Minibinder substitutions against an AlpA family transcriptional regulator

The starting design is a 90-residue helical minibinder that lays its first two helices against an AlpA family transcriptional regulator from Victivallis, whose sequence here may be a single domain. All structures and binding outcomes below are in silico predictions, not measurements.

Target sequence: MIQPKTLDTLIQLATPLVACGALEQSELDELKVAVRQSKEDEGPKFPRLVRIQEAADYLGVSKKAIHDYIKDGKLKRIKFGHRSARITADSIAQFLQDSQK

Starting design: MSSREERLLKALVLAFRILARALRRMRDMKRAKRWVKRRLKKILRRLMKEDPKSFKELRKFLKKIHEEEEGEEGFEDVLEVIDEVEKEAS

Predicted complex (target, then binder):
């Protein structure tokens, strides 16, 4: 299987070629996107996580409302450590879908 | 081949296509071009050792692209390095 670091090394090789004019920035960006996408499904998907304030901003509600939705099981919270809480993007999407009924 | 392996191979092929274009644009930059080819050779040696199946697929795709693009100078440089690495492994 192709090692992800091989692709990272190729990006590192290509990067200075933009500076010397042998590559366009858009060509390097295209490669970076392809490399990122090749890594996204490395085994089980890691859920996309957003901060509590970001979820509140996106939904147009208060942080209190976000906490109430978590309590009611409408949004899923993930904690790591004692100070970090995040909301899964999938639960936000499901919440919006359910709310549109 | 898994969907993830396909995406990795496609990204690898794209990387080499882009670098082949760069080598074509670098024909007047002999020292920099030699530097790029030397680093590509190192990367290809590792790929051949770690995943010879993907090496063969990469070579196959790049040869096909080369034939379709009428033998651009940059592709000749990349294929030359690939052939050298394949010979070493024989």
């Amino acid at each position: 299987m192709i090692q992800p670091k091989t692709l990272d090394t190729l990006i590192q090789l290509a990067t200075p070629l933009v500076a010397c004019g042998a590559l366009e920035q858009s060509e390097l960006d295209e490669l970076k996107v392809a490399v990122r996408q090749s890594k996204e499904d490395e085994g089980p998907k890691f859920p996309r996580l957003v901060r509590i304030q970001e979820a509140a901003d996106y939904l147009g509600v208060s942080k209190k409302a976000i906490h109430d939705y978590i309590k009611d099981g409408k949004l899923k919270r993930i904690k790591f450590g004692h100070r970090s809480a995040r909301i899964t993007a999938d639960s936000i999407a499901q919440f919006l879908q359910d709310s549109q009924k | 081949m898994s969907s993830r392996e396909e995406r990795l191979l496609k990204a690898l092929v794209l990387a080499f296509r882009i670098l082949a274009r760069a080598l074509r644009r670098m024909r007047d930059m002999k020292r920099a071009k030699r530097w790029v080819k030397r680093r590509l050779k190192k990367i290809l040696r590792r790929l051949m050792k770690e995943d010879p199946k993907s090496f063969k697929e990469l070579r196959k795709f790049l040869k096909k692209i080369h034939e379709e693009e009428e033998g651009e100078e940059g592709f000749e440089d990349v294929l030359e390095v690939i052939d050298e690495v394949e010979k070493e492994a024989s």

Binder helix 1 runs from the target's N-terminus across a hydrophobic face that includes Leu7, Leu10, Leu13 and Leu31, ending with Arg21 and Arg25 paired to target Glu27. Helix 2 covers target Thr9, Leu10, Leu13 and Leu17, and the loop after it meets target Met1 and Ile2. Each mutant is compared with the parent sequence, the best design up to that point. Residues belong to the binder unless marked as the target's.

1. The mutant L9M, L14R, R21L, V36I ranks worse than the starting design. On helix 1, Arg14 gains a salt bridge to target Glu30 but gives up leucine's packing against target Leu31, while Leu21 cannot keep the bridge to target Glu27. Met9 retains target Ile2, and Ile36 on helix 2 adds target Leu13. The new charge pair apparently does not repay the losses.

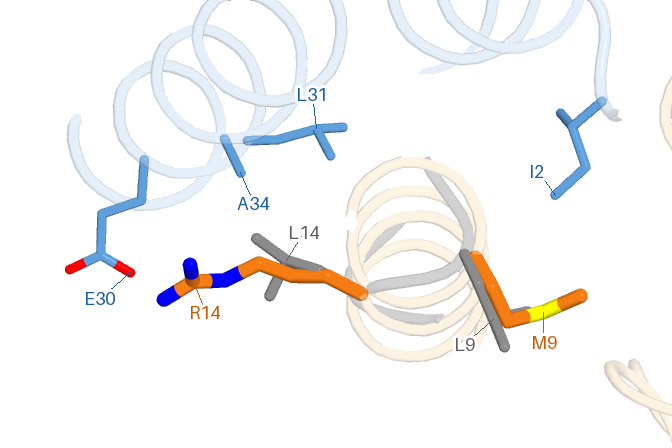
L14R and L9M near target Ile2, Glu30 and Leu31, with old side chains gray, new ones orange and target residues blue. These views use one predicted model apiece and draw its polar contacts as dashes; the text counts only contacts that most of the models share.

2. With L8Q and L19F, both on helix 1, predicted affinity is higher. Gln8 keeps leucine's contacts, adds target Leu7 and hydrogen-bonds to the backbone of target Ile2. The larger Phe19 extends from target Leu13 and Ala14 to Leu10 and Leu17. An amide suits exposed backbone and a ring suits a broad hydrophobic patch, so either could be responsible. This mutant becomes the parent sequence.

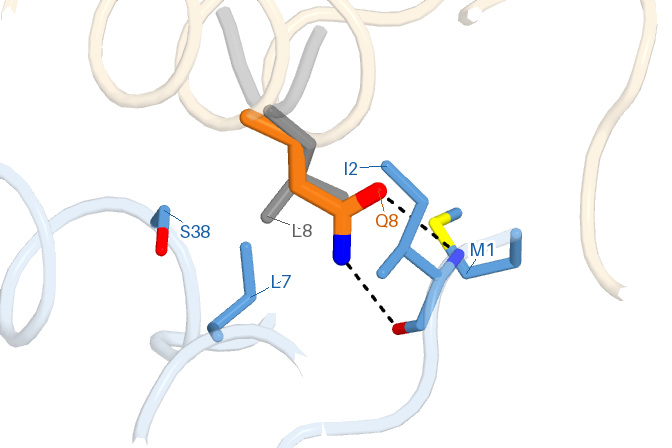
L8Q with target Met1, Ile2, Leu7 and Ser38.

3. A22L with R39F underperforms badly in silico. Leu22 on helix 1 meets the same target Ala22 and Leu23 as alanine, and Phe39 on helix 2 still lies against target Leu13. Neither finds a new partner, while Leu14 loses target Leu31. Crowding at position 22 is possible, but the contacts do not explain so large a drop.

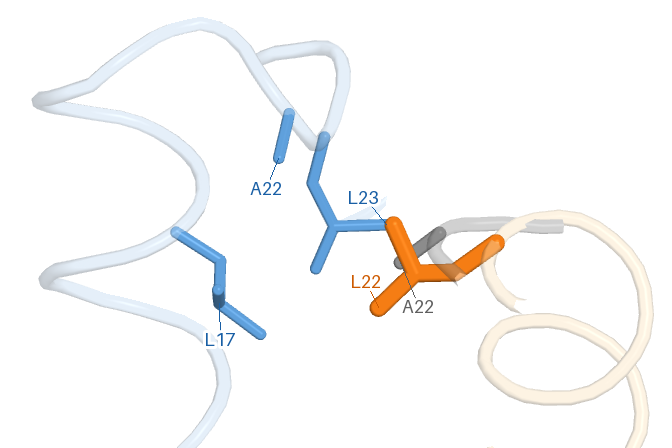
A22L beside target Leu17, Ala22 and Leu23.

4. The pair F16A and D51M is predicted to be harmful. On helix 1, Phe16 only grazes target Leu10, and alanine has no stable contact. In the loop, Met51 reaches target Ile2 but loses aspartate's hydrogen bond to the target Met1 backbone. Gln8 also slips off target Met1 and Leu7, suggesting a looser hold on the N-terminus.

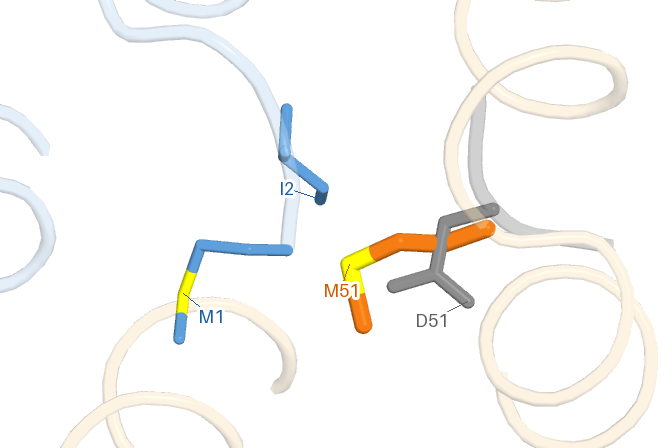
D51M with target Met1 and Ile2.

5. Combining R4Q, I18L, R39Q and L47I gives what is expected to be a stronger binder. On helix 1, Gln4 exchanges a salt bridge with target Asp41 for contact with target Glu40, and Leu18 keeps target Glu27 but leaves target Leu23. On helix 2, Gln39 and Ile47 retain target Leu13 and Ile2, respectively. These small shifts offer no clear reason for the gain. All four substitutions pass into the parent sequence.

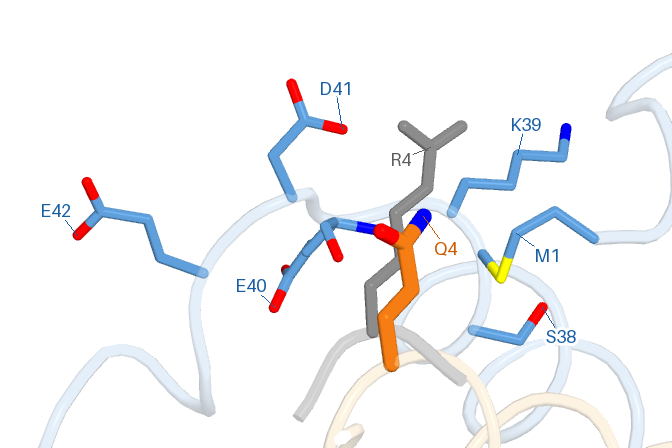
R4Q near target Met1, Glu40 and Asp41.

6. V36L plus D51A ranks about level with the parent sequence, which is kept. Leu36 on helix 2 reaches target Leu13 and Leu17, where valine only brushes the latter, but Met26 and Leu40 lose their hold on that patch. Ala51 trades the hydrogen bond to target Met1 for contact with target Ile2, so that bond seems dispensable.

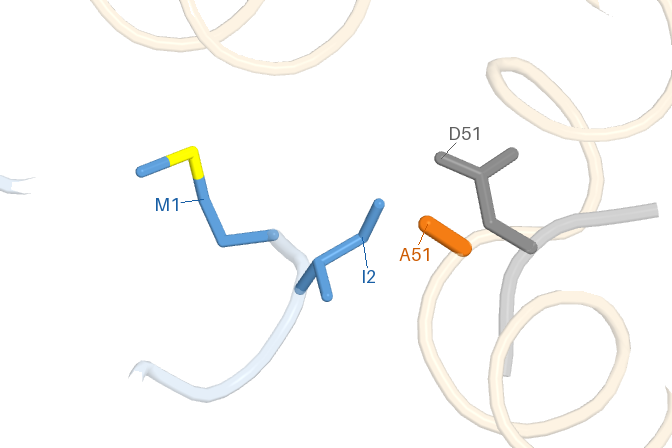
D51A next to target Met1 and Ile2.

7. The substitutions M1Q and E5D are predicted to be harmless, though not helpful, and are not adopted. The binder's first residue has no lasting target contact in either form. On helix 1, the shorter Asp5 nearly loses glutamate's contact with target Met1, which appears to matter little.

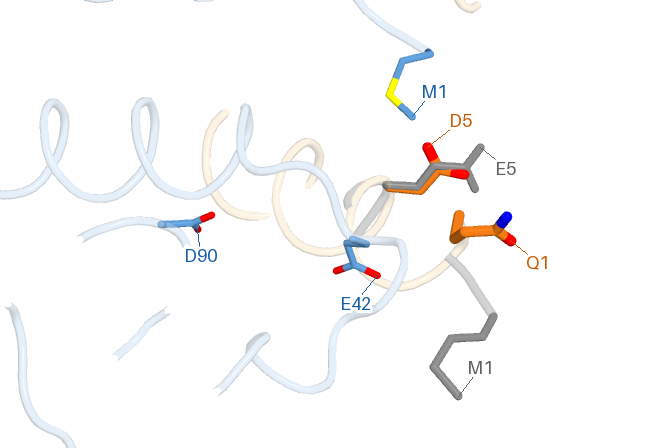
E5D and M1Q, with target Met1 and Glu42.

8. For A11S with A15L, predicted affinity is much lower. Both sit on the contact face of helix 1. Polar Ser11 loses alanine's packing on target Ala34, while Leu15 adds target Leu7 and Ile11 to Leu10 and Leu31. Meanwhile, Arg7 loses its hydrogen bonds to the target backbone. The extra bulk may prop the helix out of position despite making more contacts.

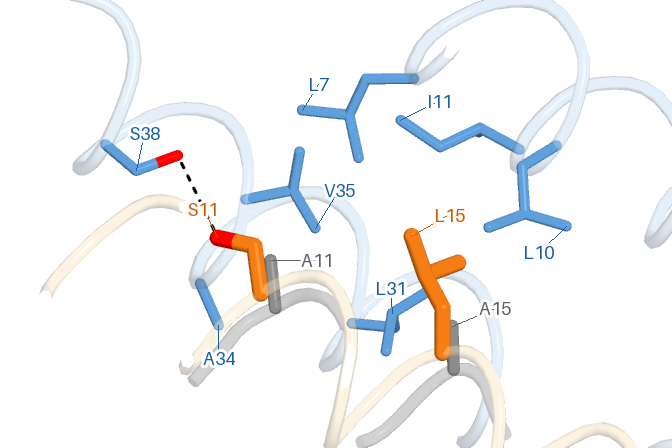
A15L and A11S among target Leu7, Leu10, Ile11, Leu31 and Ala34.

9. The mutant R7E, L18Y, R21K, E50G underperforms in silico. On helix 1, Glu7 cannot donate arginine's hydrogen bonds to the backbone of target Gln37 and Glu40, and it brings negative charge to an acidic stretch. Gly50 on helix 2 gives up glutamate's bonds to target Gln3 and Thr6. These losses probably outweigh Tyr18's new hydrogen bond to target Glu30. Lys21 preserves the bridge to target Glu27.

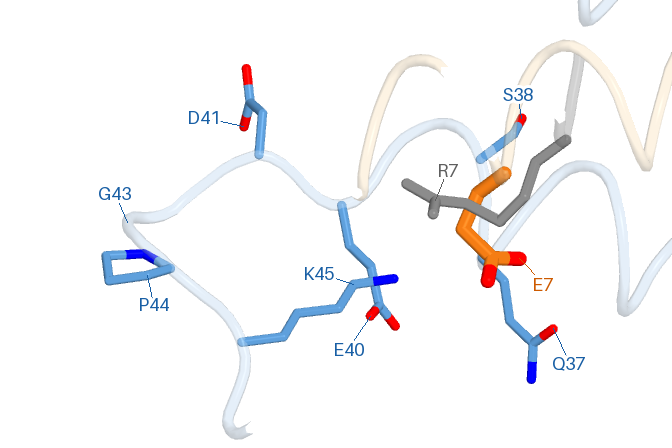
R7E near target Gln37, Ser38, Glu40 and Asp41.

10. Together, Q8R, L18I, M26L and R46N are expected to make a weaker binder. Arg8 keeps glutamine's contacts and adds target Pro4, but nearby Gln4 and Arg7 lose packing on target Glu40 and Gln37. Further along helix 1, Ile18 regains target Leu23 and Leu26 loses target Leu17. On helix 2, the shorter Asn46 no longer reaches target Thr6. No single cause stands out.

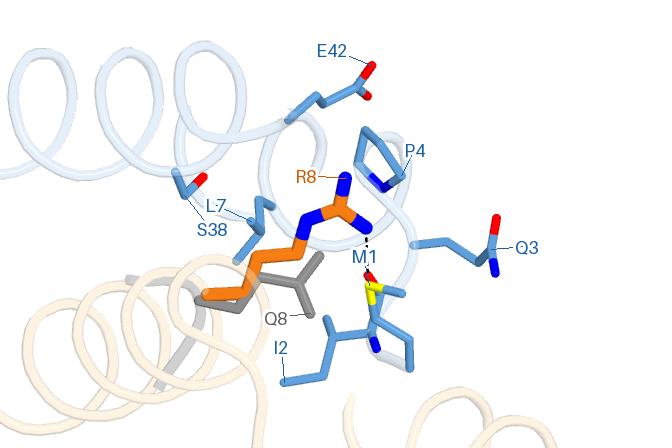
Q8R with target Met1, Ile2, Pro4, Leu7 and Ser38.

11. L18I, R46N, D51A and F61A leave predicted affinity essentially unchanged, and the parent sequence stays. Ile18 adds target Leu23, Asn46 almost leaves target Thr6, and Ala51 again shifts from target Met1 to Ile2. Position 61 on helix 3 is outside the interface. Since L18I and R46N are tolerated here, Q8R or M26L more likely explains mutant 10.

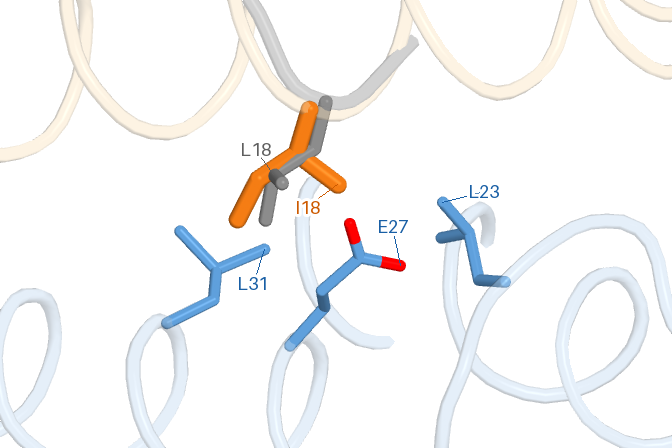
L18I beside target Leu23, Glu27 and Leu31.

12. The set E6M, I43V, E50D, V85A ranks worse. Positions 6 and 85, on helices 1 and 4, make no stable target contact before or after. The other two substitutions shorten helix 2 side chains: Val43 keeps target Leu10 but loses Thr9 and Leu13, and Asp50 loses the hydrogen bonds to target Gln3 and Thr6. Reach seems to matter here, even when chemistry is conserved.

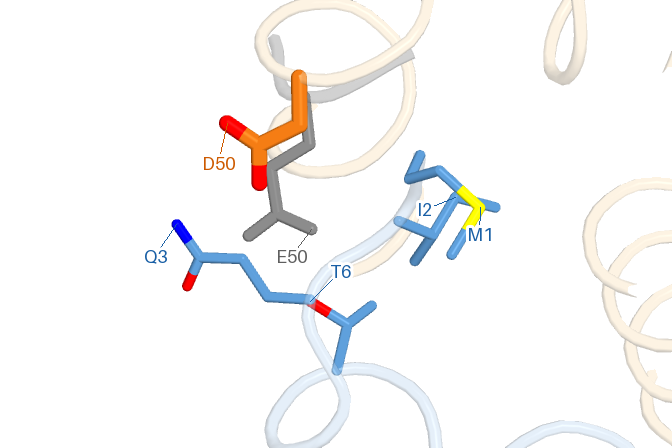
E50D near target Gln3 and Thr6.

13. Predicted affinity is lower for Q8R, L18I, R46N and E70P. Arg8 adds target Pro4 and a hydrogen bond to the target Ser38 backbone, yet Gln4 and Arg7 again lose packing. Ile18 moves from target Glu27 to Leu23 and Leu31, Asn46 leaves target Thr6, and loop position 70 stays off the target. Read alongside mutant 11, this suggests that the long arginine unsettles its neighbors.

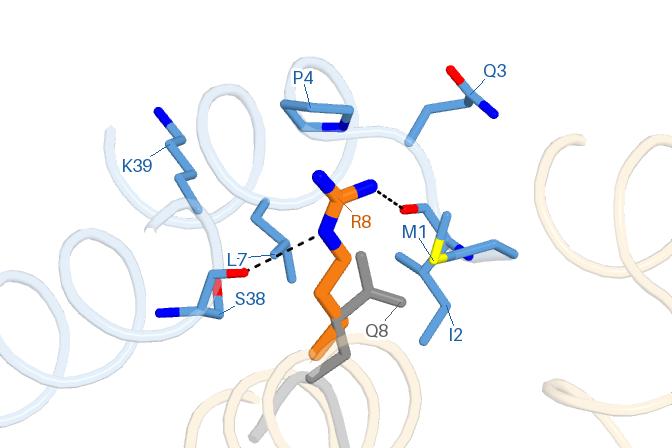
Q8R among target Ile2, Pro4, Leu7 and Ser38.

14. Q8R paired with E50D is predicted to be harmful. Arg8 reaches target Pro4 as before, with Gln4 losing target Met1 and Glu40. Asp50 only skims target Gln3 and makes neither of glutamate's hydrogen bonds. Both substitutions also appear in earlier lower-ranked mutants, so either may contribute.

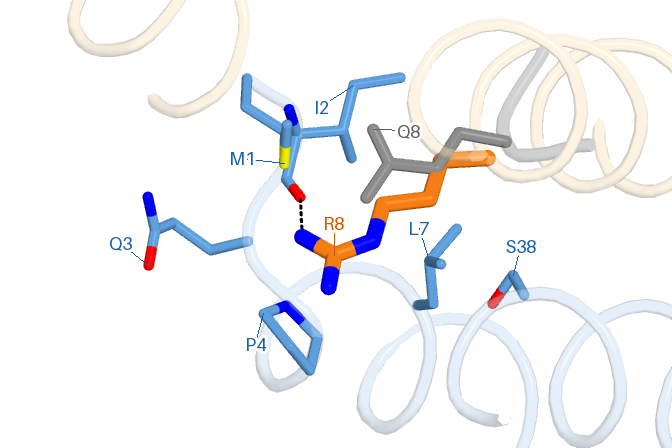
Q8R alongside target Met1, Ile2, Pro4 and Ser38.

15. The mutant L12K, F16I, I43F, R46K ranks far worse. No reliable complex is predicted, so its contacts are unknown. In the parent sequence, Leu12 and Phe16 on helix 1 lie by target Ile2 and Leu10, while Ile43 and Arg46 on helix 2 cover target Thr9, Leu10, Leu13 and Thr6. A buried charge at 12 or an oversized ring at 43 could disrupt this packing.

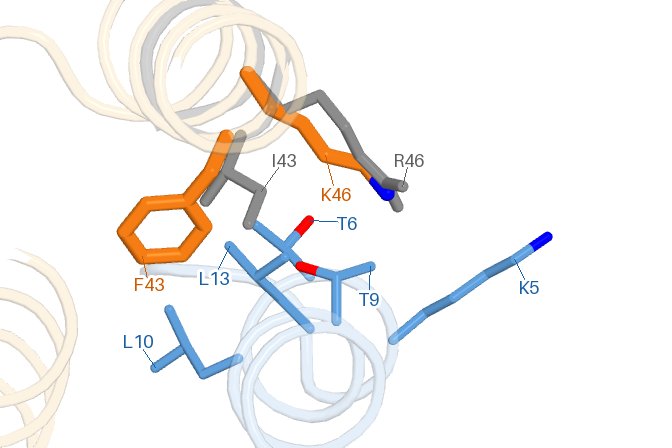
I43F and R46K overlaid on the parent sequence's pose, near target Thr6, Thr9, Leu10 and Leu13.

16. Q8R with E50Q underperforms in silico. Gln50 has glutamate's length and still hydrogen-bonds to target Gln3 and Thr6. Arg8 adds target Pro4 and a bond to the target Ser38 backbone, but Gln4 and Arg7 lose packing once more. With position 50's bonds preserved, Q8R is the likelier cause, although the lost negative charge could also matter.

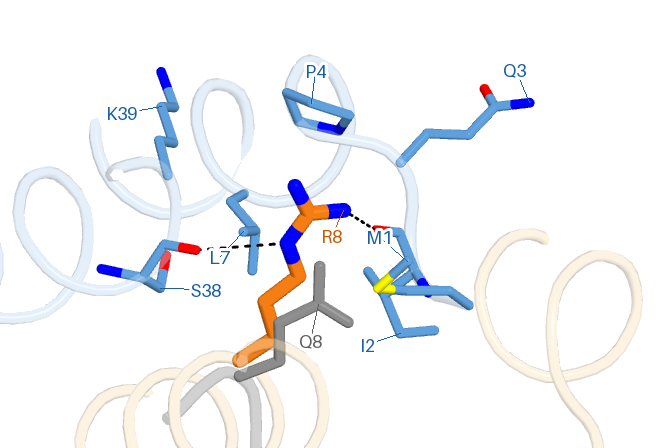
Q8R near target Met1, Pro4, Leu7 and Ser38.

17. R7T, A15G, L18A and Q39L are expected to give a much weaker binder. Thr7 replaces arginine's backbone bonds with a hydrogen bond to target Asp41. Gly15 loses target Leu10 and nearly loses target Leu31, Ala18 shifts from target Glu27 to Leu23, and Leu39 keeps target Leu13. Three smaller side chains probably leave helix 1 underpacked, and glycine may also destabilize it.

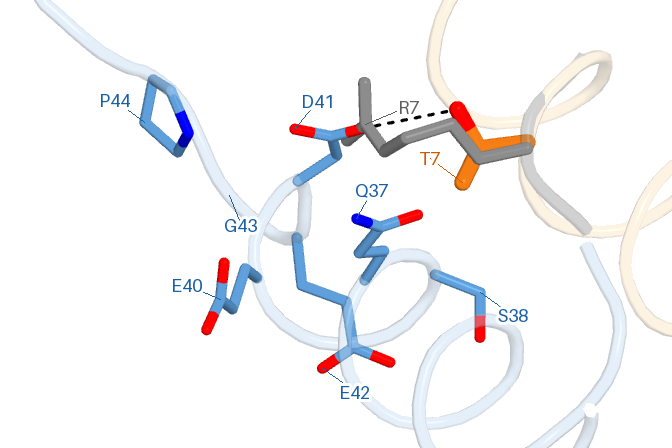
R7T with target Gln37, Ser38, Glu40 and Asp41.

18. With L14F, R25E, R46E and E50Y, the design ranks worse. On helix 1, Phe14 keeps leucine's partners, but Glu25 loses the bond to the target Ala22 backbone and puts a like charge near its former partner, target Glu27. On helix 2, Glu46 only brushes target Thr6, and Tyr50 rests on target Gln3 without hydrogen bonds. The lost polar contacts are a plausible cause.

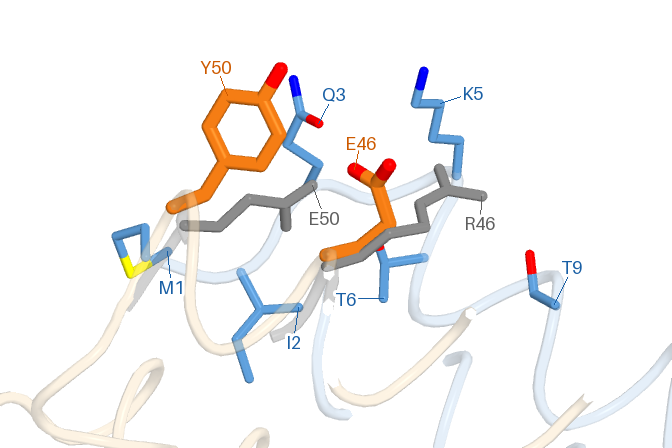
E50Y and R46E near target Gln3, Lys5 and Thr6.

19. The combination R7N, A15S, L18W, A22Y is predicted to be very harmful, and yields no trustworthy pose. All four lie on helix 1. Asn7 may be too short for arginine's backbone bonds, and Ser15 puts a hydroxyl where alanine meets target Leu10 and Leu31. Trp18 and Tyr22 may overfill the space by target Glu27, Ala22 and Leu23.

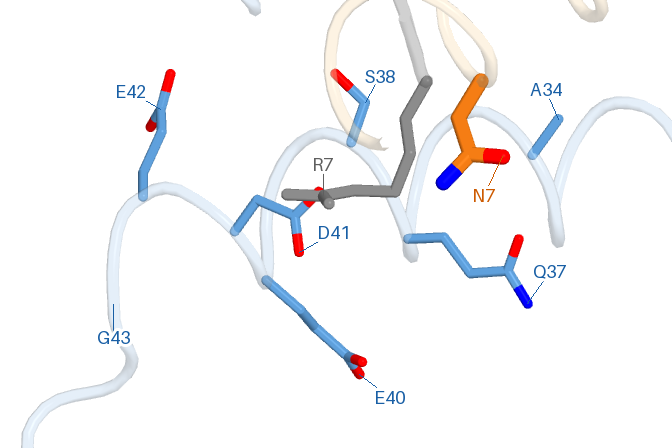
R7N near target Gln37, Ser38, Glu40 and Asp41.

The best design overall is mutant 5, which carries R4Q, L8Q, I18L, L19F, R39Q and L47I. It ranks better than the starting design, and its interface is predicted with confidence.

Final sequence: MSSQEERQLKALVLAFRLFARALRRMRDMKRAKRWVKRQLKKILRRIMKEDPKSFKELRKFLKKIHEEEEGEEGFEDVLEVIDEVEKEAS

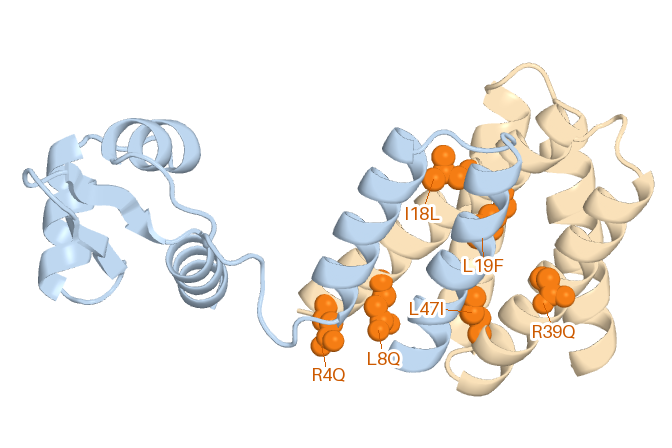
The final complex, with the target pale blue, the binder pale orange and side chains that differ from the start as orange spheres.

The predictions favor a closely fitted hydrophobic center, though every substitution was tested in combination and individual roles are inferred. Alanines at 11, 15 and 22 appear to let helix 1 sit close, and every mutant that alters one ranks far worse. Around them, the preferred residues are Leu12 against target Ile2, Leu14 against target Leu31, and Phe19 and Ile43 over target Leu10 and Leu13.

At the edges, the predictions favor polar side chains of the right length: Arg7 for the backbone of target Gln37 and Glu40, Gln8 for the backbone of target Ile2, Arg21 and Arg25 for target Glu27, and Glu50 for target Gln3 and Thr6. Positions 1, 5, 36, 46 and 51 tolerate some change, and 18 accepts leucine or isoleucine. The predictions argue against replacing the three alanines, charging the hydrophobic center, putting acids at 7 or 25, shortening 43 or 50, and using arginine at 8 despite its extra contacts.